Engineer: Our target is a TfoX C-terminal domain-containing protein from Gammaproteobacteria. The site, mostly helical, mixes acidic, basic and greasy side chains, so a nanobody must cover hydrophobic surface without stranding nearby charges.

The target sequence is: MHPSQSELLQLKNLGLASVNILHSVGIRSRDDLHRVGPVEAFISIRSRGINASRVLLYALQGALLDVHWNDLDPDLKARLASEADRQLSASRAR

The starting nanobody is: QVQLVESGGGLVQVGGSLRLSCVVSGSISIINYIGWYRQAPGKRREMVADILGINSTNYAGSVKGRFTISRDNAKKTSYLQMNNVKPEDTGVYYCRLPYKGSYWGQGTQVTVSS

Backbone model:
């Protein structure tokens, strides 16, 4: 499926660039994103050498919640960030 | 609208066990975070446990090893299994969903008697 035809484009926070990146790690639907999880998707993207910022992490969570990434609850942002840091540290220690 | 309803509270003896449930209902299709908090009389509400995504859990130090958070996505329900309870576990337990701000349940009272 071409990224411009992806159902992911219908989700809040996600544009063509984000969708193309998500397709490169095997995420093609909202259900895929939910199954994999936004932190796990973010880590997979980073492990491919893509220098994605935490804005993408928040965008992925917001896409699942239908909330603009900048309007996510601050405690949830902090929890997402700390879990991402934990998973990144674990993968680099290997 | 989103509603959270806690249940399962009650009187439990020191060393005993209790399982709390939090059912989420309303116009939310995906639940990727659920937190459990508690409030003892005269104290501020404090985090007890949360679950992020499928298997990322976090616990307050005071309950680690005794409490287990879990969820059943099909039932839109989170569980807090409380084992080996202590008097300091007494309080009102709330679940929280930080969706467009925060949704809280009404709370369920847990009272640990000696």
């Amino acid at each position: 499926m071409h990224p411009s035809q992806s159902e992911l484009l219908q989700l809040k926070n996600l544009g063509l660039a984000s969708v193309n990146i998500l397709h490169s790690v095997g995420i093609r639907s909202r259900d895929d994103l939910h199954r994999v999880g936004p932190v796990e998707a973010f880590i997979s993207i980073r492990s491919r050498g893509i220098n994605a910022s935490r804005v993408l992490l928040y965008a992925l969570q917001g896409a699942l919640l239908d909330v603009h990434w900048n309007d996510l609850d601050p405690d949830l942002k902090a929890r997402l960030a700390s879990e991402a840091d934990r998973q990144l540290s674990a993968s680099r220690a290997r | 609208q989103v509603q959270l309803v806690e249940s399962g509270g009650g009187l439990v003896q020191v060393g005993g066990s209790l399982r709390l449930s939090c059912v989420v209902s309303g116009s939310i299709s995906i639940i990727n975070y659920i937190g459990w908090y508690r409030q003892a009389p005269g104290k501020r509400r404090e985090m007890v446990a949360d679950i992020l995504g499928i298997n990322s859990t976090n616990y307050a130090g005071s309950v680690k090893g005794r409490f287990t958070i879990s969820r059943d996505n099909a039932k839109k329900t989170s569980y807090l299994q409380m084992n080996n309870v202590k008097p300091e576990d007494t309080g009102v337990y709330y679940c929280r969903l930080p969706y467009k701000g925060s949704y809280w349940g009404q709370g369920t009272q847990v009272t640990v008697s000696s």

Analyst: Structures and binding outcomes here are all predictions, with no measurements behind them. Numbering runs sequentially along each chain, not by an antibody scheme.

Engineer: Every substitution is in the binder. What does N32Y in CDR1, with Y99G in CDR3, do to binding?

Analyst: Improvement, predicted to be large. N32 hydrogen-bonds to target Q61, whereas the longer Y32 lies against target G37 and P38 and hydrogen-bonds to E40 and the V39 backbone. G99 gives up tyrosine's packing on target L65 and V67. Neither substitution can be credited alone, and both enter the working design.

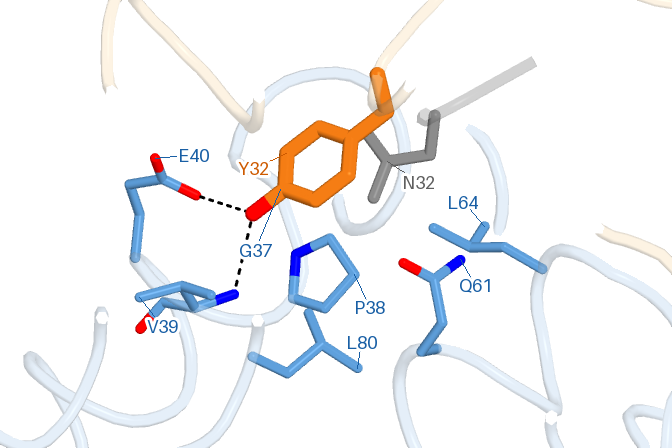
N32Y is shown near target G37, P38, V39, E40 and Q61, with the old side chain gray, the new one orange and target residues blue. Throughout, dashed lines are the polar contacts of just the one model drawn; the discussion ignores those that don't recur across predictions.

Engineer: Does S56K in CDR2 push affinity up or down?

Analyst: Down, sharply, by prediction. Lysine gains a salt bridge to target E40 but loses serine's side-chain hydrogen bonds to target R79 and E83, and the pose shifts. A short hydroxyl-bearing side chain seems to fit better, so S56 stays.

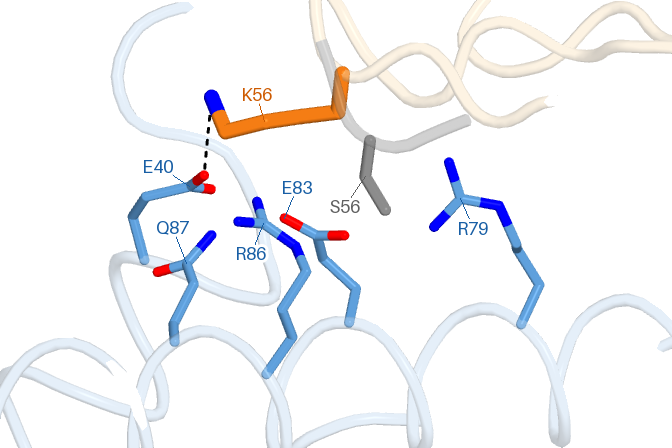
S56K is shown with target E40, R79 and E83.

Engineer: Which binds more tightly, the CDR2 variant L52R or the working design?

Analyst: The working design, by a wide predicted margin. L52 rests against target R79, L80 and E83, while the variant has no reliable pose. Another positive charge beside target R79 may be the trouble.

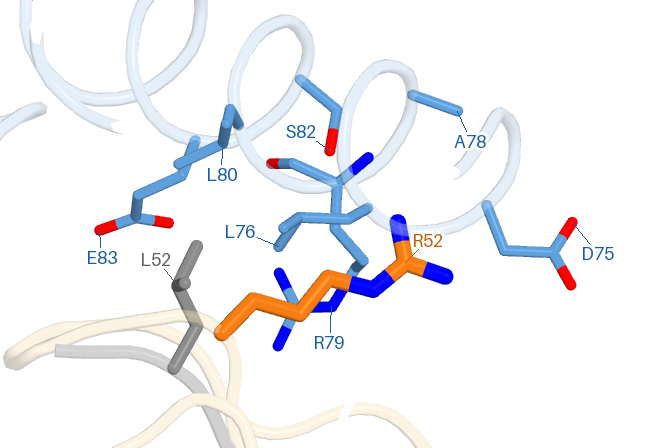
L52R is overlaid on the earlier pose, near target R79, L80 and E83.

Engineer: Would you expect Y33H in CDR1, with S56E, to destabilise the complex?

Analyst: Yes, it is likely much less stable, and no dependable binding mode emerges. Histidine may cover target L76 less well than tyrosine, and glutamate could repel target E83, serine's hydrogen-bond partner. Either could be responsible.

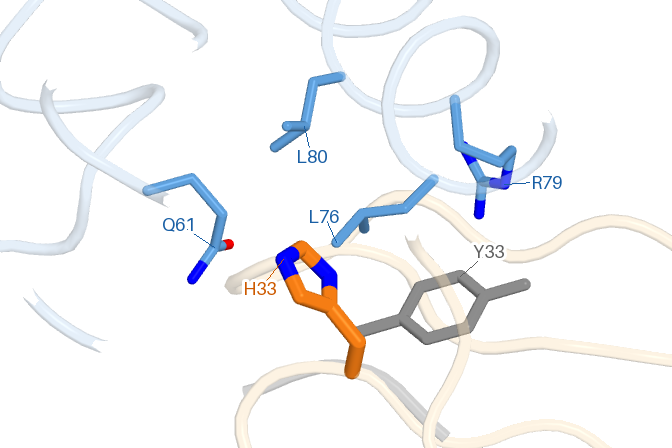
Y33H is superimposed on the earlier pose, near target L76 and R79.

Engineer: Is D50Y with L52F, both in CDR2, a downgrade?

Analyst: Yes, a large predicted downgrade, with the binder's placement uncertain. The pair removes D50's salt bridge to target R79 and puts two rings where aspartate and leucine meet that arginine. Lost charge pairing and crowding are both plausible.

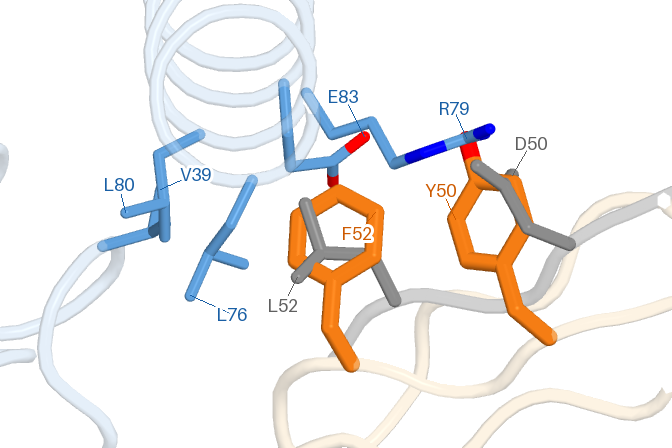
D50Y and L52F are shown around target L76, R79 and E83.

Engineer: Is the CDR3 variant P98L a weaker or stronger partner?

Analyst: Stronger, the prediction suggests. Proline touches target L76, while leucine extends across target D73 and D75 too, probably filling the space better. Binder Y32 also moves from target G37 and P38 toward H34 and Q61. P98L joins the working design.

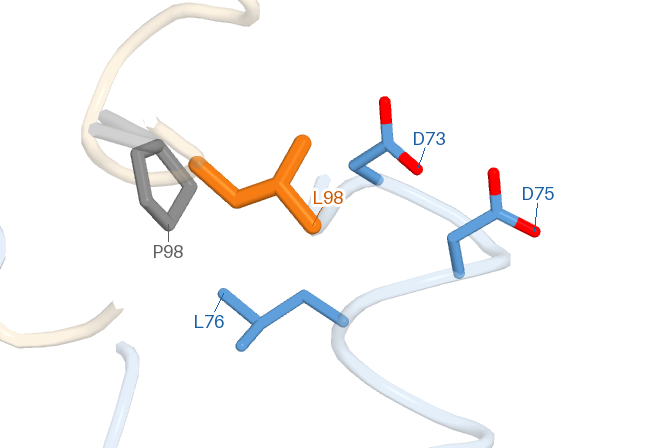
P98L is shown with target D73, D75 and L76.

Engineer: Give me a word for the effect of I30G in CDR1 with K100Y in CDR3.

Analyst: Decline, predicted to be steep. Glycine gives up isoleucine's packing on target H34. Tyrosine still meets target V67 but cannot replace lysine's salt bridge to target D66. Binder Y32 loses H34 too, so the damage may come from either loop.

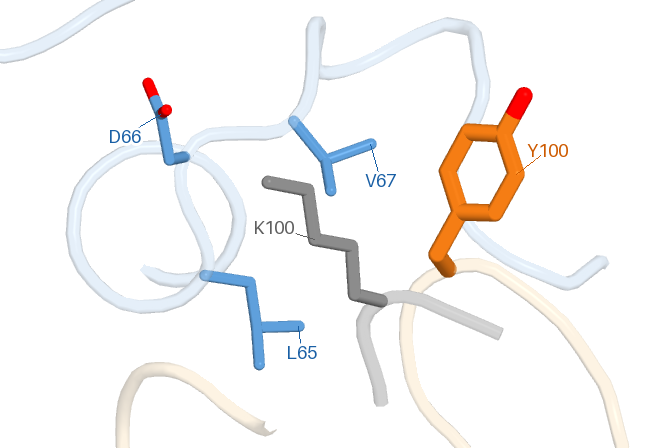
K100Y is shown with target L65, D66 and V67.

Engineer: In your opinion, does S102G in CDR3 raise or lower affinity?

Analyst: Neither, as modelled. Serine only grazes target D73 in this design, and glycine makes no lasting contact, so there seems little to lose. The working design keeps S102.

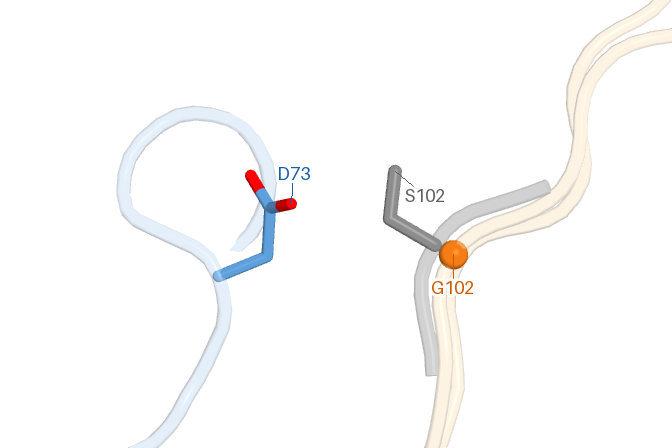
S102G is shown beside target D73.

Engineer: Compare I30D plus I54S, in CDR1 and CDR2, with the working design. Which binds more tightly?

Analyst: The variant, by prediction. Binder D30 keeps isoleucine's contact with target H34 and adds a salt bridge to target R30. I54 only brushes target R35, whereas S54 hydrogen-bonds to target E40. Both new polar groups find partners, which may explain their joint gain, and both carry forward.

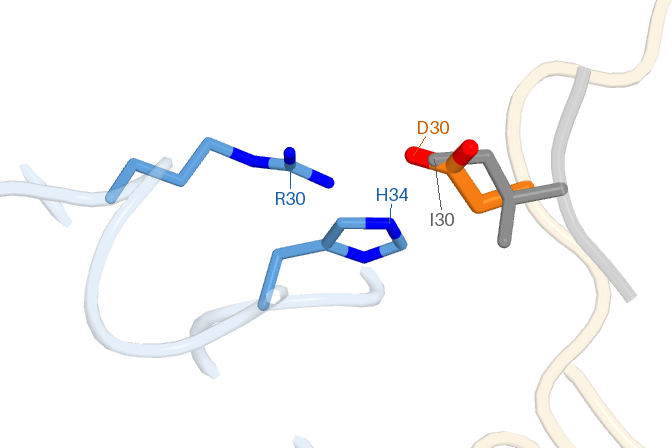
I30D is shown with target R30 and H34.

Engineer: Should D50G with T57W in CDR2 destabilise the complex?

Analyst: Yes, severely, in the prediction, and no convincing pose remains. Glycine removes the salt bridge to target R79, and tryptophan adds bulk where threonine scarcely reaches it. This again suggests D50 matters, though without isolating it.

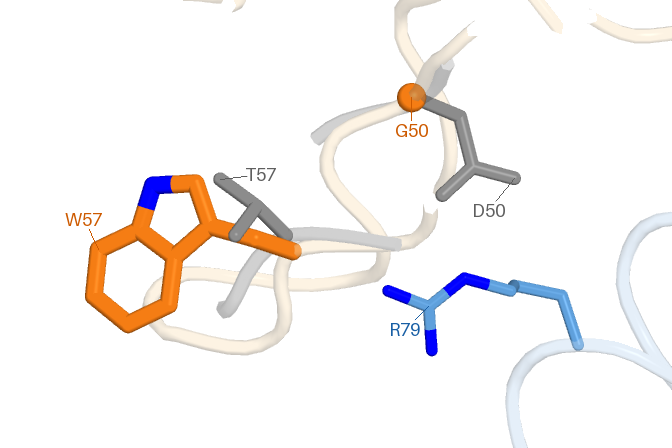
D50G and T57W are laid onto the earlier pose beside target R79.

Engineer: Should we consider Y32F with L98F a downgrade?

Analyst: Yes, a major one, as computed. Y32 now hydrogen-bonds to target R30 and H34 and nestles against H34, Q61, L64 and L65. Phenylalanine, lacking the hydroxyl, holds no stable contact. F98 meets the same target residues as leucine. The hydroxyl may anchor the ring, but the bulk at 98 could also be responsible.

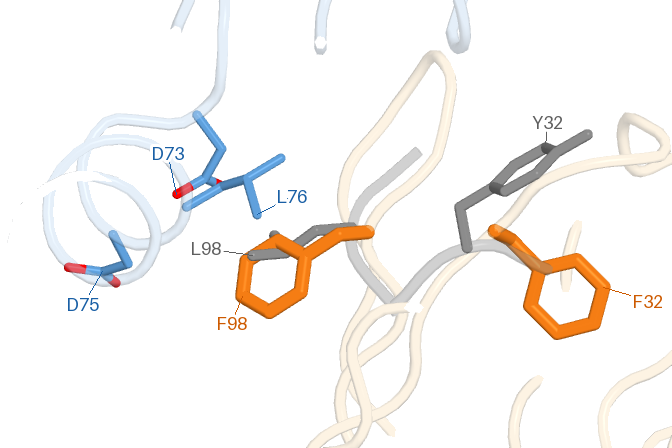
Y32F and L98F are shown with target D73, D75 and L76, with the old binder laid onto the new pose.

Engineer: Does L98W alone make a weaker or stronger partner?

Analyst: Far weaker, by prediction. Tryptophan still contacts target D73, D75 and L76, but binder D30 and Y32 lose target H34, which binder I31 meets instead. A large ring in CDR3 seems to disturb how CDR1 sits, so L98 stays.

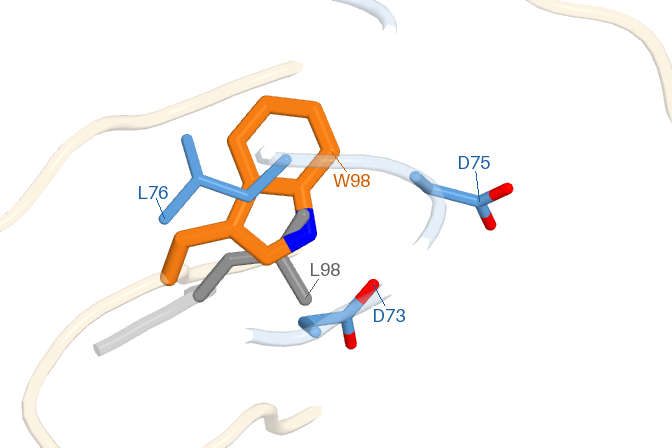
L98W is shown against target D73, D75 and L76.

Engineer: What follows from S54T with R96K in CDR3?

Analyst: Decline, as modelled. Threonine touches target E40 without serine's hydrogen bond. Arginine's broad charged tip bridges target D73 and D75, while lysine pairs only with D75. CDR1 loses contacts with target H34 too, and the substitutions' shares cannot be separated.

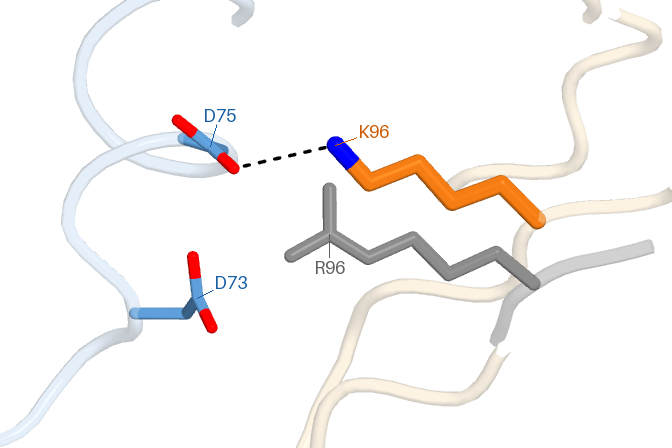
R96K is shown with target D73 and D75.

Engineer: Does D30E move affinity up or down?

Analyst: Neither direction, the prediction says. Glutamate keeps the salt bridge to target R30 and the contact with target H34, so either acid's length seems acceptable. D30 remains.

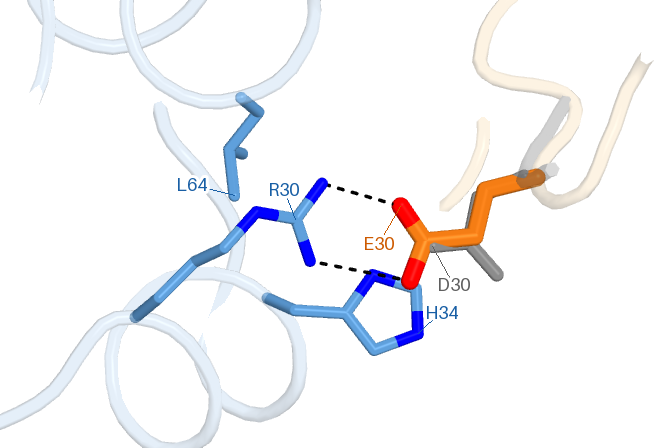
D30E is shown with target R30, H34 and L64.

Engineer: Which is tighter, D30I with Y32D or the working design?

Analyst: The working design is predicted to be. Isoleucine gives up the salt bridge to target R30 and settles on target L65. D32 hydrogen-bonds to target Q61 but lacks tyrosine's broad packing, and binder K100 loses target D66. Moving the acid along the loop apparently cannot replace the aspartate and ring together.

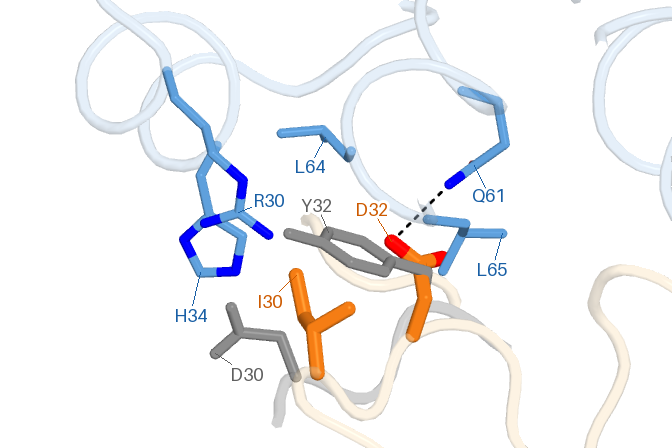
D30I and Y32D are shown among target R30, H34, Q61, L64 and L65.

Engineer: Would S56P with T57V destabilise the complex?

Analyst: Yes, it is likely destabilised a great deal. Proline touches target E83 but cannot donate serine's hydrogen bond, while valine, like threonine, hardly reaches target R79. CDR1 also loses contacts with target H34 and L76. Position 56 is the likelier cause, though this pair cannot establish that.

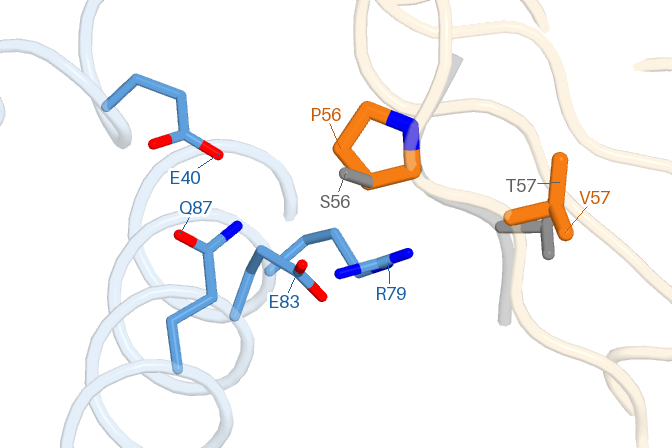
S56P and T57V are shown near target E40, R79 and E83.

Engineer: Does L52I with N58L in CDR2 count as a downgrade?

Analyst: Yes, a predicted downgrade. Isoleucine keeps leucine's contacts with target R79 and E83 and adds target L80. L58 leans on R79, which asparagine only skims. These added contacts do not explain the loss.

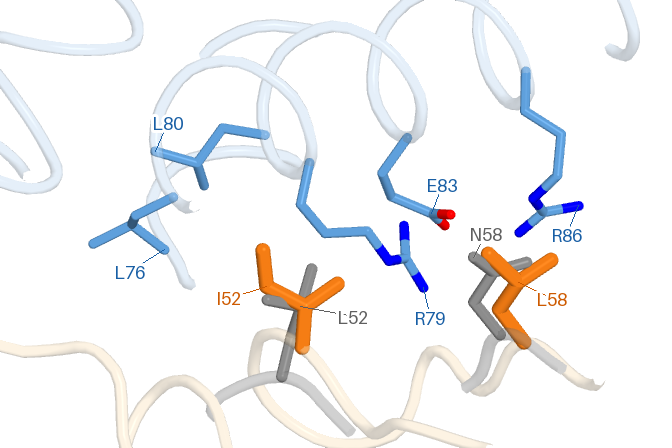
L52I and N58L are shown with target R79, L80 and E83.

Engineer: Is Y32E with Y33R a weaker or stronger partner?

Analyst: Much weaker, it appears from the prediction. Of tyrosine's partners, E32 retains only target Q61, and R33 makes just glancing contact with target L76 and R79, where Y33 packs. Flexible charged side chains probably cover these partly greasy surfaces poorly.

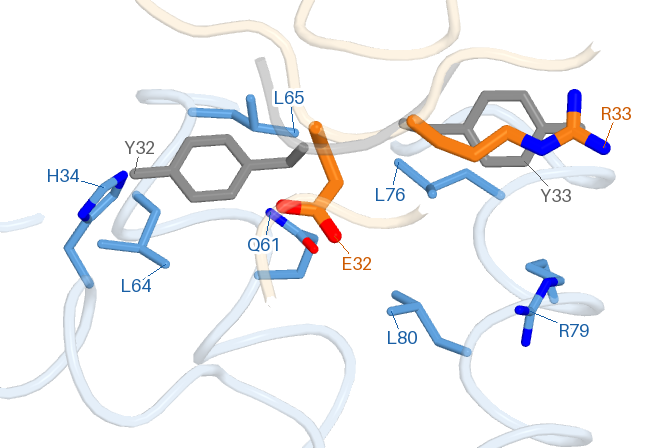
Y32E and Y33R are shown with target H34, Q61, L64, L65, L76 and R79.

Engineer: What is your verdict on S56P alone?

Analyst: Decline, and a large one as computed. Proline stays against target E83 and makes a backbone hydrogen bond to target R79, but serine's bond to E83 disappears, as does binder S54's to target E40. Proline is thus unfavorable without T57V, perhaps through both the missing hydroxyl and a constrained backbone.

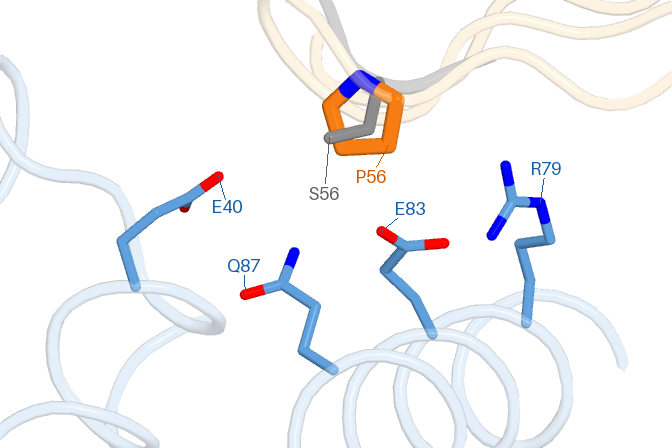
S56P is shown with target E40, R79 and E83.

Engineer: Which design comes out best overall?

Analyst: The one carrying I30D, N32Y, I54S, P98L and Y99G. It is predicted to bind far better than the start, with a confidently modelled interface.

Its sequence is: QVQLVESGGGLVQVGGSLRLSCVVSGSISDIYYIGWYRQAPGKRREMVADILGSNSTNYAGSVKGRFTISRDNAKKTSYLQMNNVKPEDTGVYYCRLLGKGSYWGQGTQVTVSS

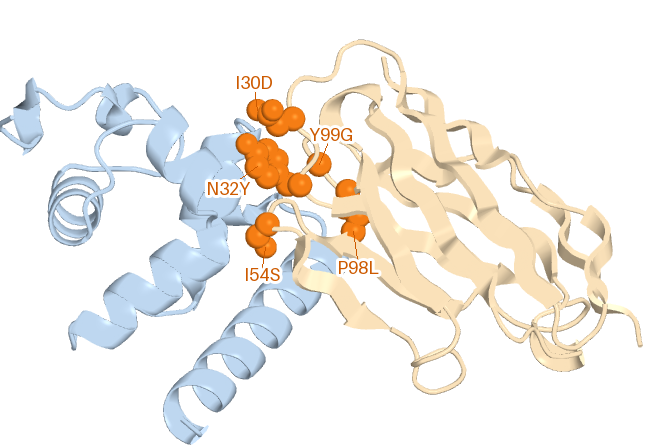
The whole final complex is shown with the target pale blue, the binder pale orange and side chains that differ from the start as orange spheres.

Engineer: So what does this target want from a binder?

Analyst: The predictions favor matched charges around well-fitted packing. In CDR1, that means either acid at 30 for target R30, tyrosine at 32 for target H34, Q61, L64 and L65, and tyrosine at 33 for target L76 and R79. In CDR2, they favor D50 and L52 against target R79, with serines at 54 and 56 for target E40 and E83. In CDR3, they favor R96 for target D73 and D75, leucine at 98 over target L76, and K100 for target D66, while S102 seems dispensable. Many of these preferences rest on paired substitutions. The clearest things to avoid are arginine at 52, lysine or proline at 56, and tryptophan at 98.